Biochemist: The target is lipoprotein YedD from Klebsiella.

Its sequence is: MMKKIVMAGALLTLAGCVQVDTYEAVVKAPAPAGLEGFWQSKGPQSAMVSPEAIATFIVTKDGDTLDCRQWQRVIAEPGKLMNRDNQVYNVTSSLDIYPIERNGNTLEYDRMTLTRVERLTPECEQAWKKNQTVSTTAQ

The starting minibinder is: SEEEEQEEDNRAYYKAQKKGERLVEKAIKKLSGEAALKAIKKIIKNLKGMTEEEKATYLEVYKKLLQ

Folding the sequences together gives this model.
């Protein structure tokens, strides 16, 4: 009879790593003061993305979010704010996890600098209204 | 359904965009000029989830970056 060889994997210290099991398991955090609102990329977002591309990030007081990216396509992802280790993150429904850092009227998000805006683009407004309709029905 | 296929295609496009950004960023840190351009062309050509028109548009963005 052969003995089973059980190899215990090395315990990894997860410093600075953030993981979630499922989107549904994420405990939604309310928005910190000043984070609620509409945030939008201004000028070139980075050298790696067209300067014509618009990134919009929406945050509600209750911690619901929308990550809406547009250029050649409109990609809108609902999400939740999550607090972990004194850091606020957006977790999208596709399990992308982005740290959020606010500095007054600017917001660092996914290597982009966003600024507060008063109006959404038509494309992201349509996506946001669709998301709110689904959320209201679920209540 | 047509909506589910579009959402899947859009997710594939977004993943291709993010992958392309990461690979191009690495390439331009190591390479310059013509070598960088060759690497960028190969990166974009190998992306999955973009149409040929979308790839051509991204190539023009990155060409301008090298100027």

Structural biologist: All the structures and binding changes here are computed predictions, not laboratory measurements.

Biochemist: How do the binder replacements Arg11 to Pro, Glu21 to Pro and Glu54 to Leu change binding?

Structural biologist: They are predicted to erode it severely. Originally, Arg11 forms salt bridges with target Glu77 and Asp96, Glu21 rests against target Val49, and Glu54 touches target Gln72 while pairing with target Arg73. The variant has no reliable placement. Prolines probably disrupt the binder's first helix, and leucine cannot form a salt bridge.

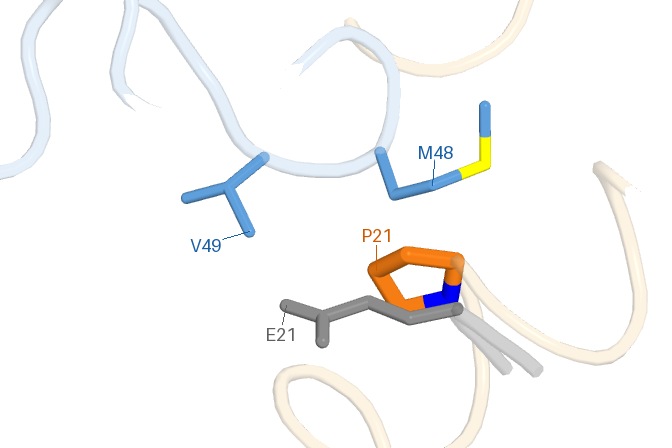
Binder Glu21 to Pro, overlaid on the earlier pose, with the old side chain gray, the new one orange, and target Met48 and Val49 blue. Each close-up shows one of several predicted models, with close polar atoms joined by dashes; the text counts only contacts that most of the models share.

Biochemist: Does a design with Gly49 to Trp, Val61 to Thr and Tyr62 to Arg bind less or more avidly than the start?

Structural biologist: Less avidly, by prediction. Arg62 gains packing and a backbone hydrogen bond with target Met48, while Trp49, like glycine, only grazes target Arg73. Thr61 keeps valine's contact with target Ser50 but loses target Trp71, which may outweigh the gain.

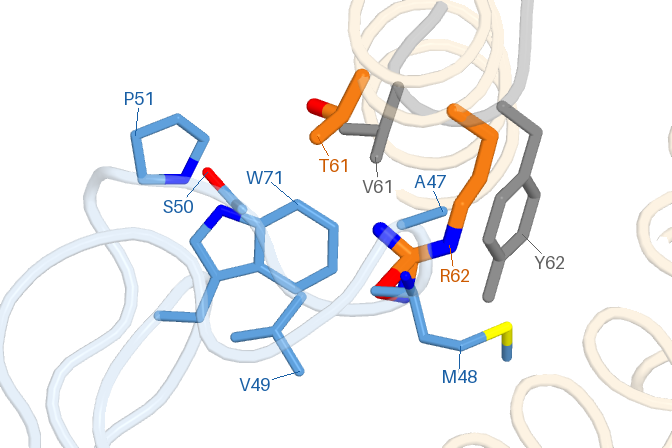
Binder Tyr62 to Arg and Val61 to Thr, with target Met48, Ser50 and Trp71.

Biochemist: Where do Arg11 to Tyr, Glu21 to Met and Glu54 to Gln put the binder relative to the start?

Structural biologist: Far behind in predicted binding, with no dependable pose. All three become neutral, ruling out the salt bridges to target Glu77, Asp96 and Arg73. That is a plausible cause, though no single replacement can be blamed.

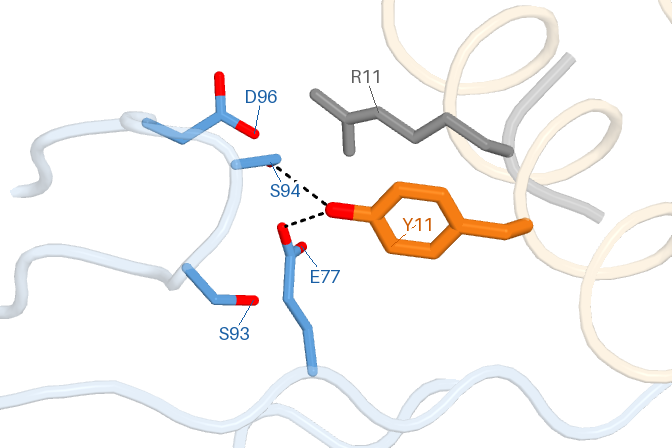
Binder Arg11 to Tyr, with target Glu77, Ser94 and Asp96.

Biochemist: What do Tyr14 to Phe, Glu25 to Gln and Glu54 to Asp do to binding?

Structural biologist: They are expected to erode it. Phe14 still lies against target Arg69 and Ile75 but, lacking the hydroxyl, loses hydrogen bonds to target Arg69 and Tyr98. Gln25 trades a salt bridge with target Arg111 for contact with target Val49. Asp54 still pairs with target Arg73.

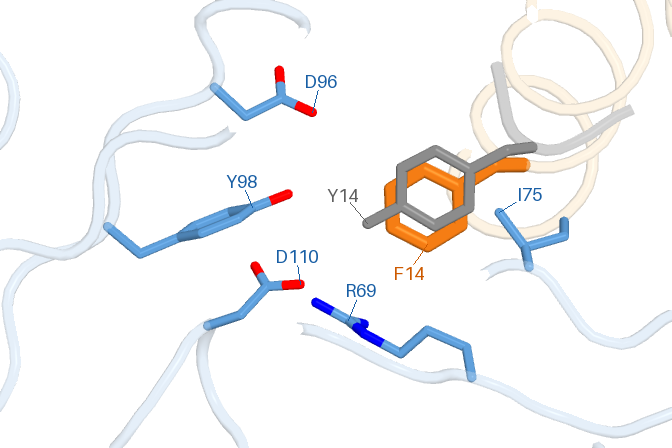
Binder Tyr14 to Phe, with target Arg69, Ile75 and Tyr98.

Biochemist: Is binding less or more avid with Tyr13 to Gln, Lys18 to Tyr and Tyr62 to Gly?

Structural biologist: Much less avid, as modelled, and the binder's position becomes uncertain. Tyr13 originally lies across target Gln72, Arg73 and Ile75, and Lys18 pairs with target Asp110. Removing that ring and that charge could both hurt, and glycine may loosen the binder's third helix.

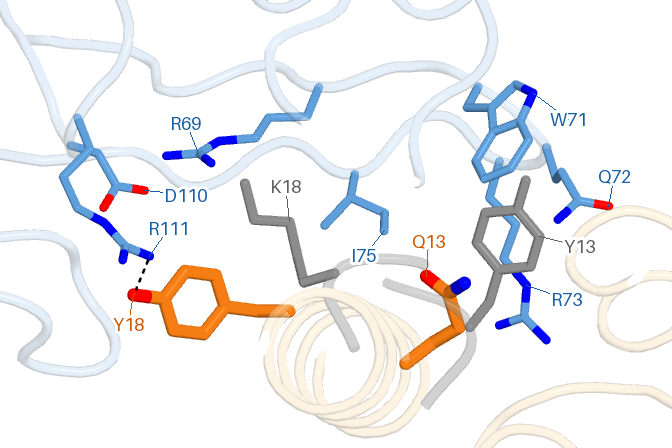
Binder Tyr13 to Gln and Lys18 to Tyr, with target Gln72, Arg73, Ile75 and Asp110.

Biochemist: Where does Lys18 to Arg alone stand?

Structural biologist: About level with the start in predicted binding, so it is not kept. Either side chain forms a salt bridge with target Asp110 while sitting near the like charge of target Arg69. The balance of attraction and repulsion seems unchanged.

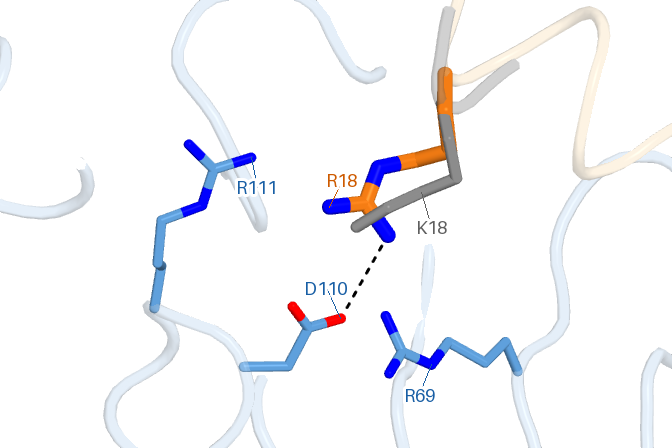
Binder Lys18 to Arg, with target Arg69, Asp110 and Arg111.

Biochemist: Explain how Ile28 to Trp, Glu54 to Asp and Leu65 to Ile change binding.

Structural biologist: They erode predicted binding. Trp28 settles against target Met48, which isoleucine only brushes, while Ile65 loses leucine's faint contact with it. Asp54 keeps the salt bridge to target Arg73 and exchanges packing on target Gln72 for a hydrogen bond. These contacts do not clearly explain the decline.

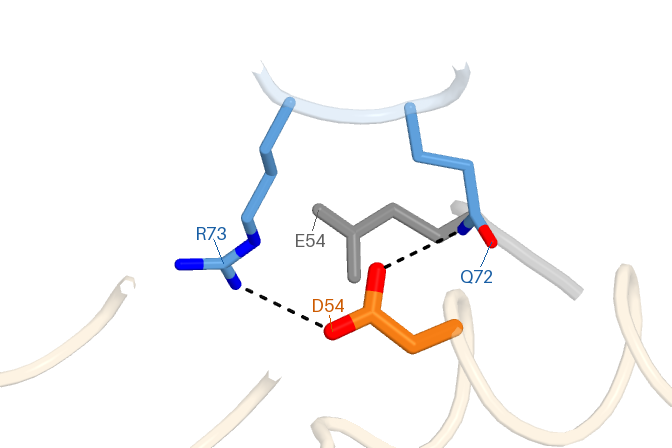
Binder Glu54 to Asp, with target Gln72 and Arg73.

Biochemist: With Tyr13 to Leu, Glu21 to Asp and Tyr62 to Arg, does the design bind less or more avidly?

Structural biologist: Far less avidly, the prediction says, and no convincing complex emerges. Leucine lacks Tyr13's flat ring and its hydrogen bond to target Gln72. Aspartate has less reach toward target Val49 and suits helices less well than glutamate. Either might contribute.

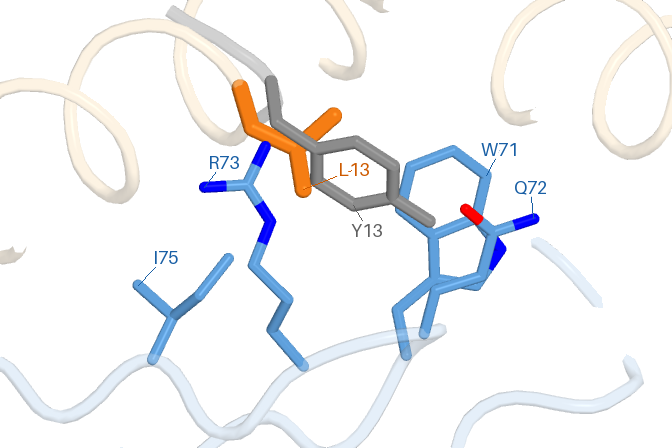
Binder Tyr13 to Leu, with target Gln72, Arg73 and Ile75.

Biochemist: Where does Gly49 to Trp stand by itself?

Structural biologist: Roughly level with the start in computed binding, and it is not carried forward. This loop position goes from grazing target Arg73 to making a backbone hydrogen bond with it, while binder Tyr13 loses its hydrogen bond to target Gln72. The two may cancel.

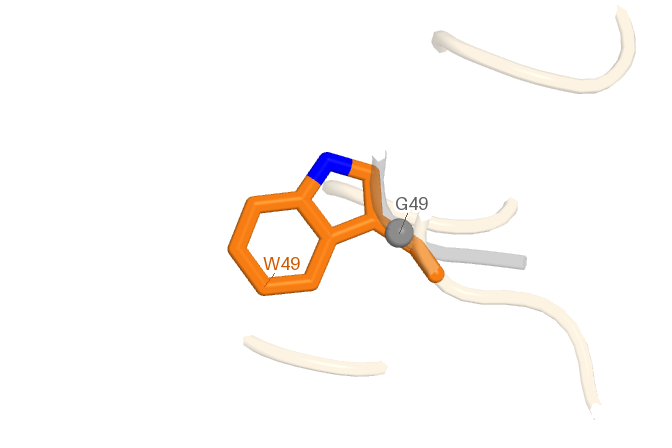
Binder Gly49 to Trp, with no target residue near enough to draw.

Biochemist: How does Glu54 to Tyr change binding?

Structural biologist: It sharply erodes predicted binding, leaving no trustworthy pose. Glutamate lies against target Gln72 and offers a negative charge to target Arg73. A bulky, neutral ring apparently cannot fill that role, and here the effect belongs to one position.

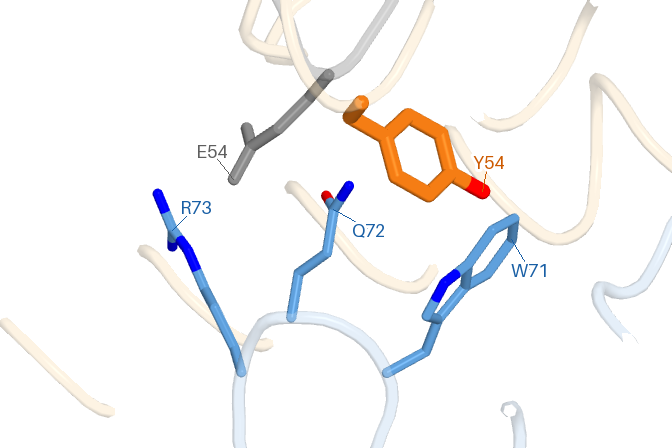
Binder Glu54 to Tyr, with target Trp71, Gln72 and Arg73.

Biochemist: Do Glu25 to Tyr, Thr57 to Trp and Leu65 to Phe make binding less or more avid?

Structural biologist: Much less avid in the prediction, which cannot place the binder reliably. Thr57 already sits against target Trp71 and Gln72, so tryptophan may crowd them. Tyr25 also gives up the charge that pairs with target Arg111, and Phe65 adds bulk where leucine skims target Ala47 and Met48.

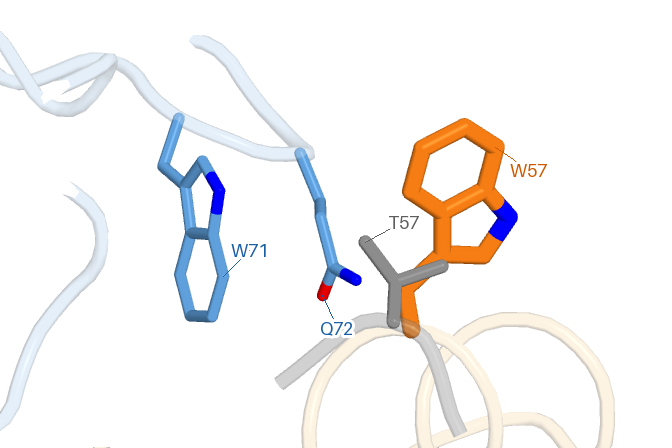
Binder Thr57 to Trp, with target Trp71 and Gln72.

Biochemist: Where does Glu54 to Asp alone stand against the best design so far?

Structural biologist: Far behind that design, still the starting one, in modelled binding, and without a settled pose. Aspartate keeps the charge but is one carbon shorter, suggesting that reach toward target Gln72 and Arg73 matters. Yet Asp54 keeps its salt bridge in both earlier combinations, which suffer less, so reach is an incomplete explanation.

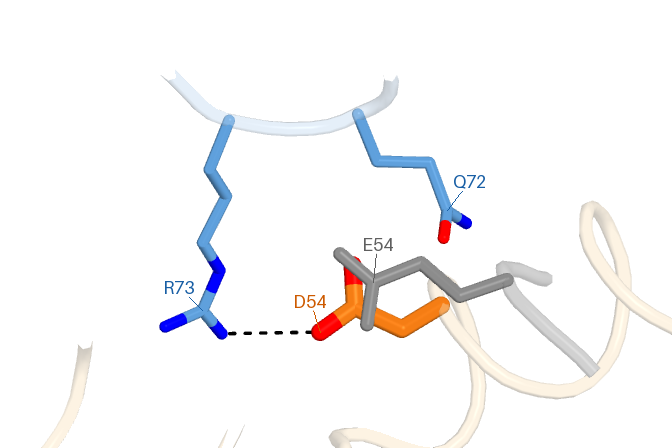
Binder Glu54 to Asp, with target Gln72 and Arg73.

Biochemist: What does Asn10 to Asp do to binding?

Structural biologist: It is predicted to boost it, making this the best design so far. Asparagine's hydrogen bond to target Arg73 becomes a salt bridge, and contact with target Ile75 remains. Aspartate has nearly the same shape, so it probably adds attraction without disturbing the fit.

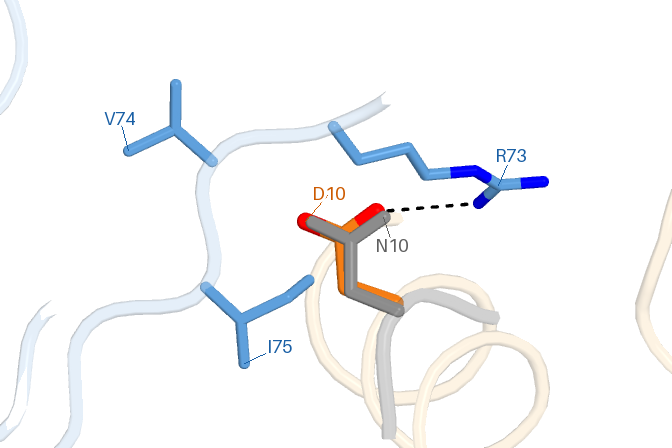
Binder Asn10 to Asp, with target Arg73, Val74 and Ile75.

Biochemist: Adding Tyr14 to Phe, Glu21 to Phe and Leu65 to Ala, does that design bind less or more avidly?

Structural biologist: More avidly, as computed, and all three are carried forward. Position 21 moves from touching target Val49 to lying against target Ser46 and Met48. Phe14 keeps packing against target Arg69 but loses the hydrogen bond to it and contact with target Ile75. Neither residue at 65 makes steady contact here. An aromatic ring suits methionine, so Phe21 may be helping, but its effect is not isolated.

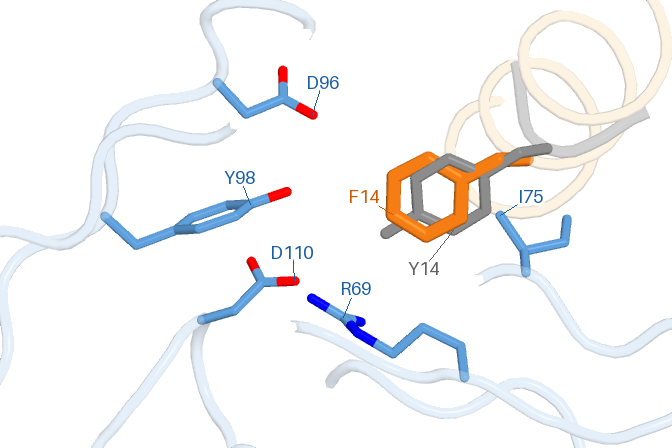
Binder Tyr14 to Phe, with target Arg69, Ile75 and Tyr98.

Biochemist: Where do Glu53 to Lys, Tyr58 to Gln and Glu60 to Lys put it relative to the best design so far?

Structural biologist: Ahead in predicted binding, so these are kept too. Lys53 newly brushes target Gln72, Gln58 rests on target Trp71 as tyrosine does, and position 60 still has no steady contact. Target Gln72 switches its hydrogen bond from binder Tyr13 to binder Thr57. These modest shifts leave the gain largely unexplained.

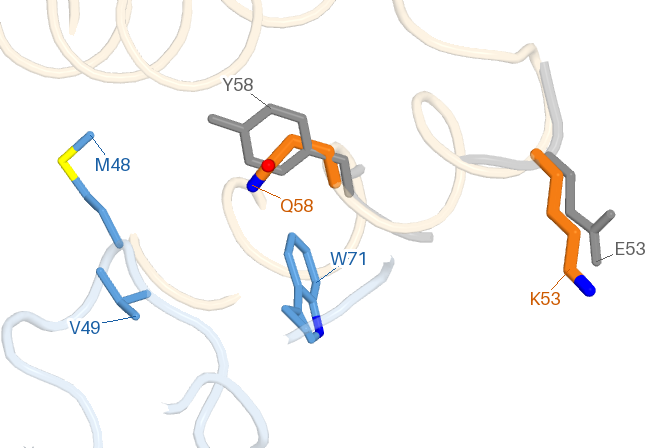
Binder Tyr58 to Gln and Glu53 to Lys, with target Met48, Val49 and Trp71.

Biochemist: How do Phe14 to Leu, Glu25 to Arg and Ala65 to Thr change binding?

Structural biologist: They are expected to erode it greatly. In the best design so far, Phe14 touches both target Arg69 and Ile75, whereas leucine reaches only Ile75. Arg25 still touches target Met48 but loses the salt bridge to target Arg111, which it may repel. Binder Lys18 also loses its pairing with target Asp110. Thr65 keeps the contacts that alanine now makes with target Ala47 and Met48.

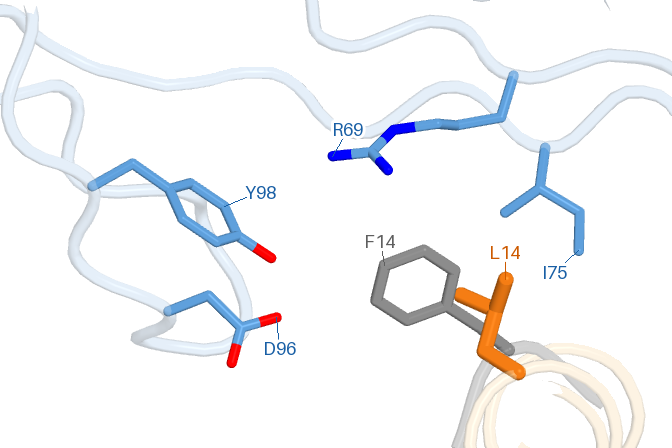
Binder Phe14 to Leu, with target Arg69, Ile75 and Tyr98.

Biochemist: Is binding less or more avid with Phe14 to Gln, Glu25 to Arg and Glu54 to Lys?

Structural biologist: Far less avid by prediction, with no credible bound arrangement. The glutamates that pair with target Arg111 and Arg73 both become positive, and the ring against target Arg69 and Ile75 disappears. Repulsion and lost packing probably act together.

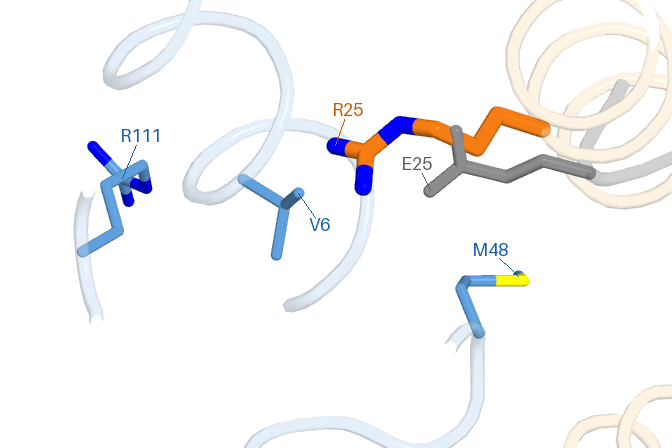
Binder Glu25 to Arg, with target Met48 and Arg111.

Biochemist: Which design is best overall?

Structural biologist: The one combining Asn10 to Asp, Tyr14 to Phe, Glu21 to Phe, Glu53 to Lys, Tyr58 to Gln, Glu60 to Lys and Leu65 to Ala. Its predicted binding is far better than the start's, and its interface is confidently modelled.

Its sequence is: SEEEEQEEDDRAYFKAQKKGFRLVEKAIKKLSGEAALKAIKKIIKNLKGMTEKEKATQLKVYKKALQ

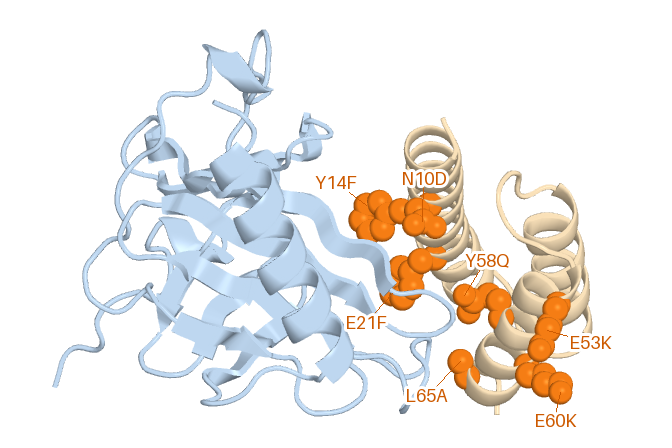
The whole final complex, with the target pale blue, the binder pale orange, and side chains that differ from the start as orange spheres.

Biochemist: What does this target want from a binder?

Structural biologist: The predictions favor acidic side chains facing target Arg73, namely aspartate at binder position 10 and glutamate at 54. These have the clearest support, from single replacements. Binder Glu25 pairs with target Arg111, and either lysine or arginine at 18 serves target Asp110.

They also favor aromatic rings along the first helix, though that evidence comes from combined replacements: Tyr13 against target Arg73 and Ile75, Phe14 against target Arg69 and Ile75, and Phe21 against target Met48. Binder Val24, Ile28, Tyr62 and Ala65 complete a largely nonpolar surround for that methionine, while binder Thr57, Gln58 and Val61 cover target Trp71.

The predictions argue against shortening Glu54 or removing its charge. More tentatively, they disfavor prolines in the first helix, losing the rings at 13 and 14, a positive charge at 25, and a bulky side chain at 57.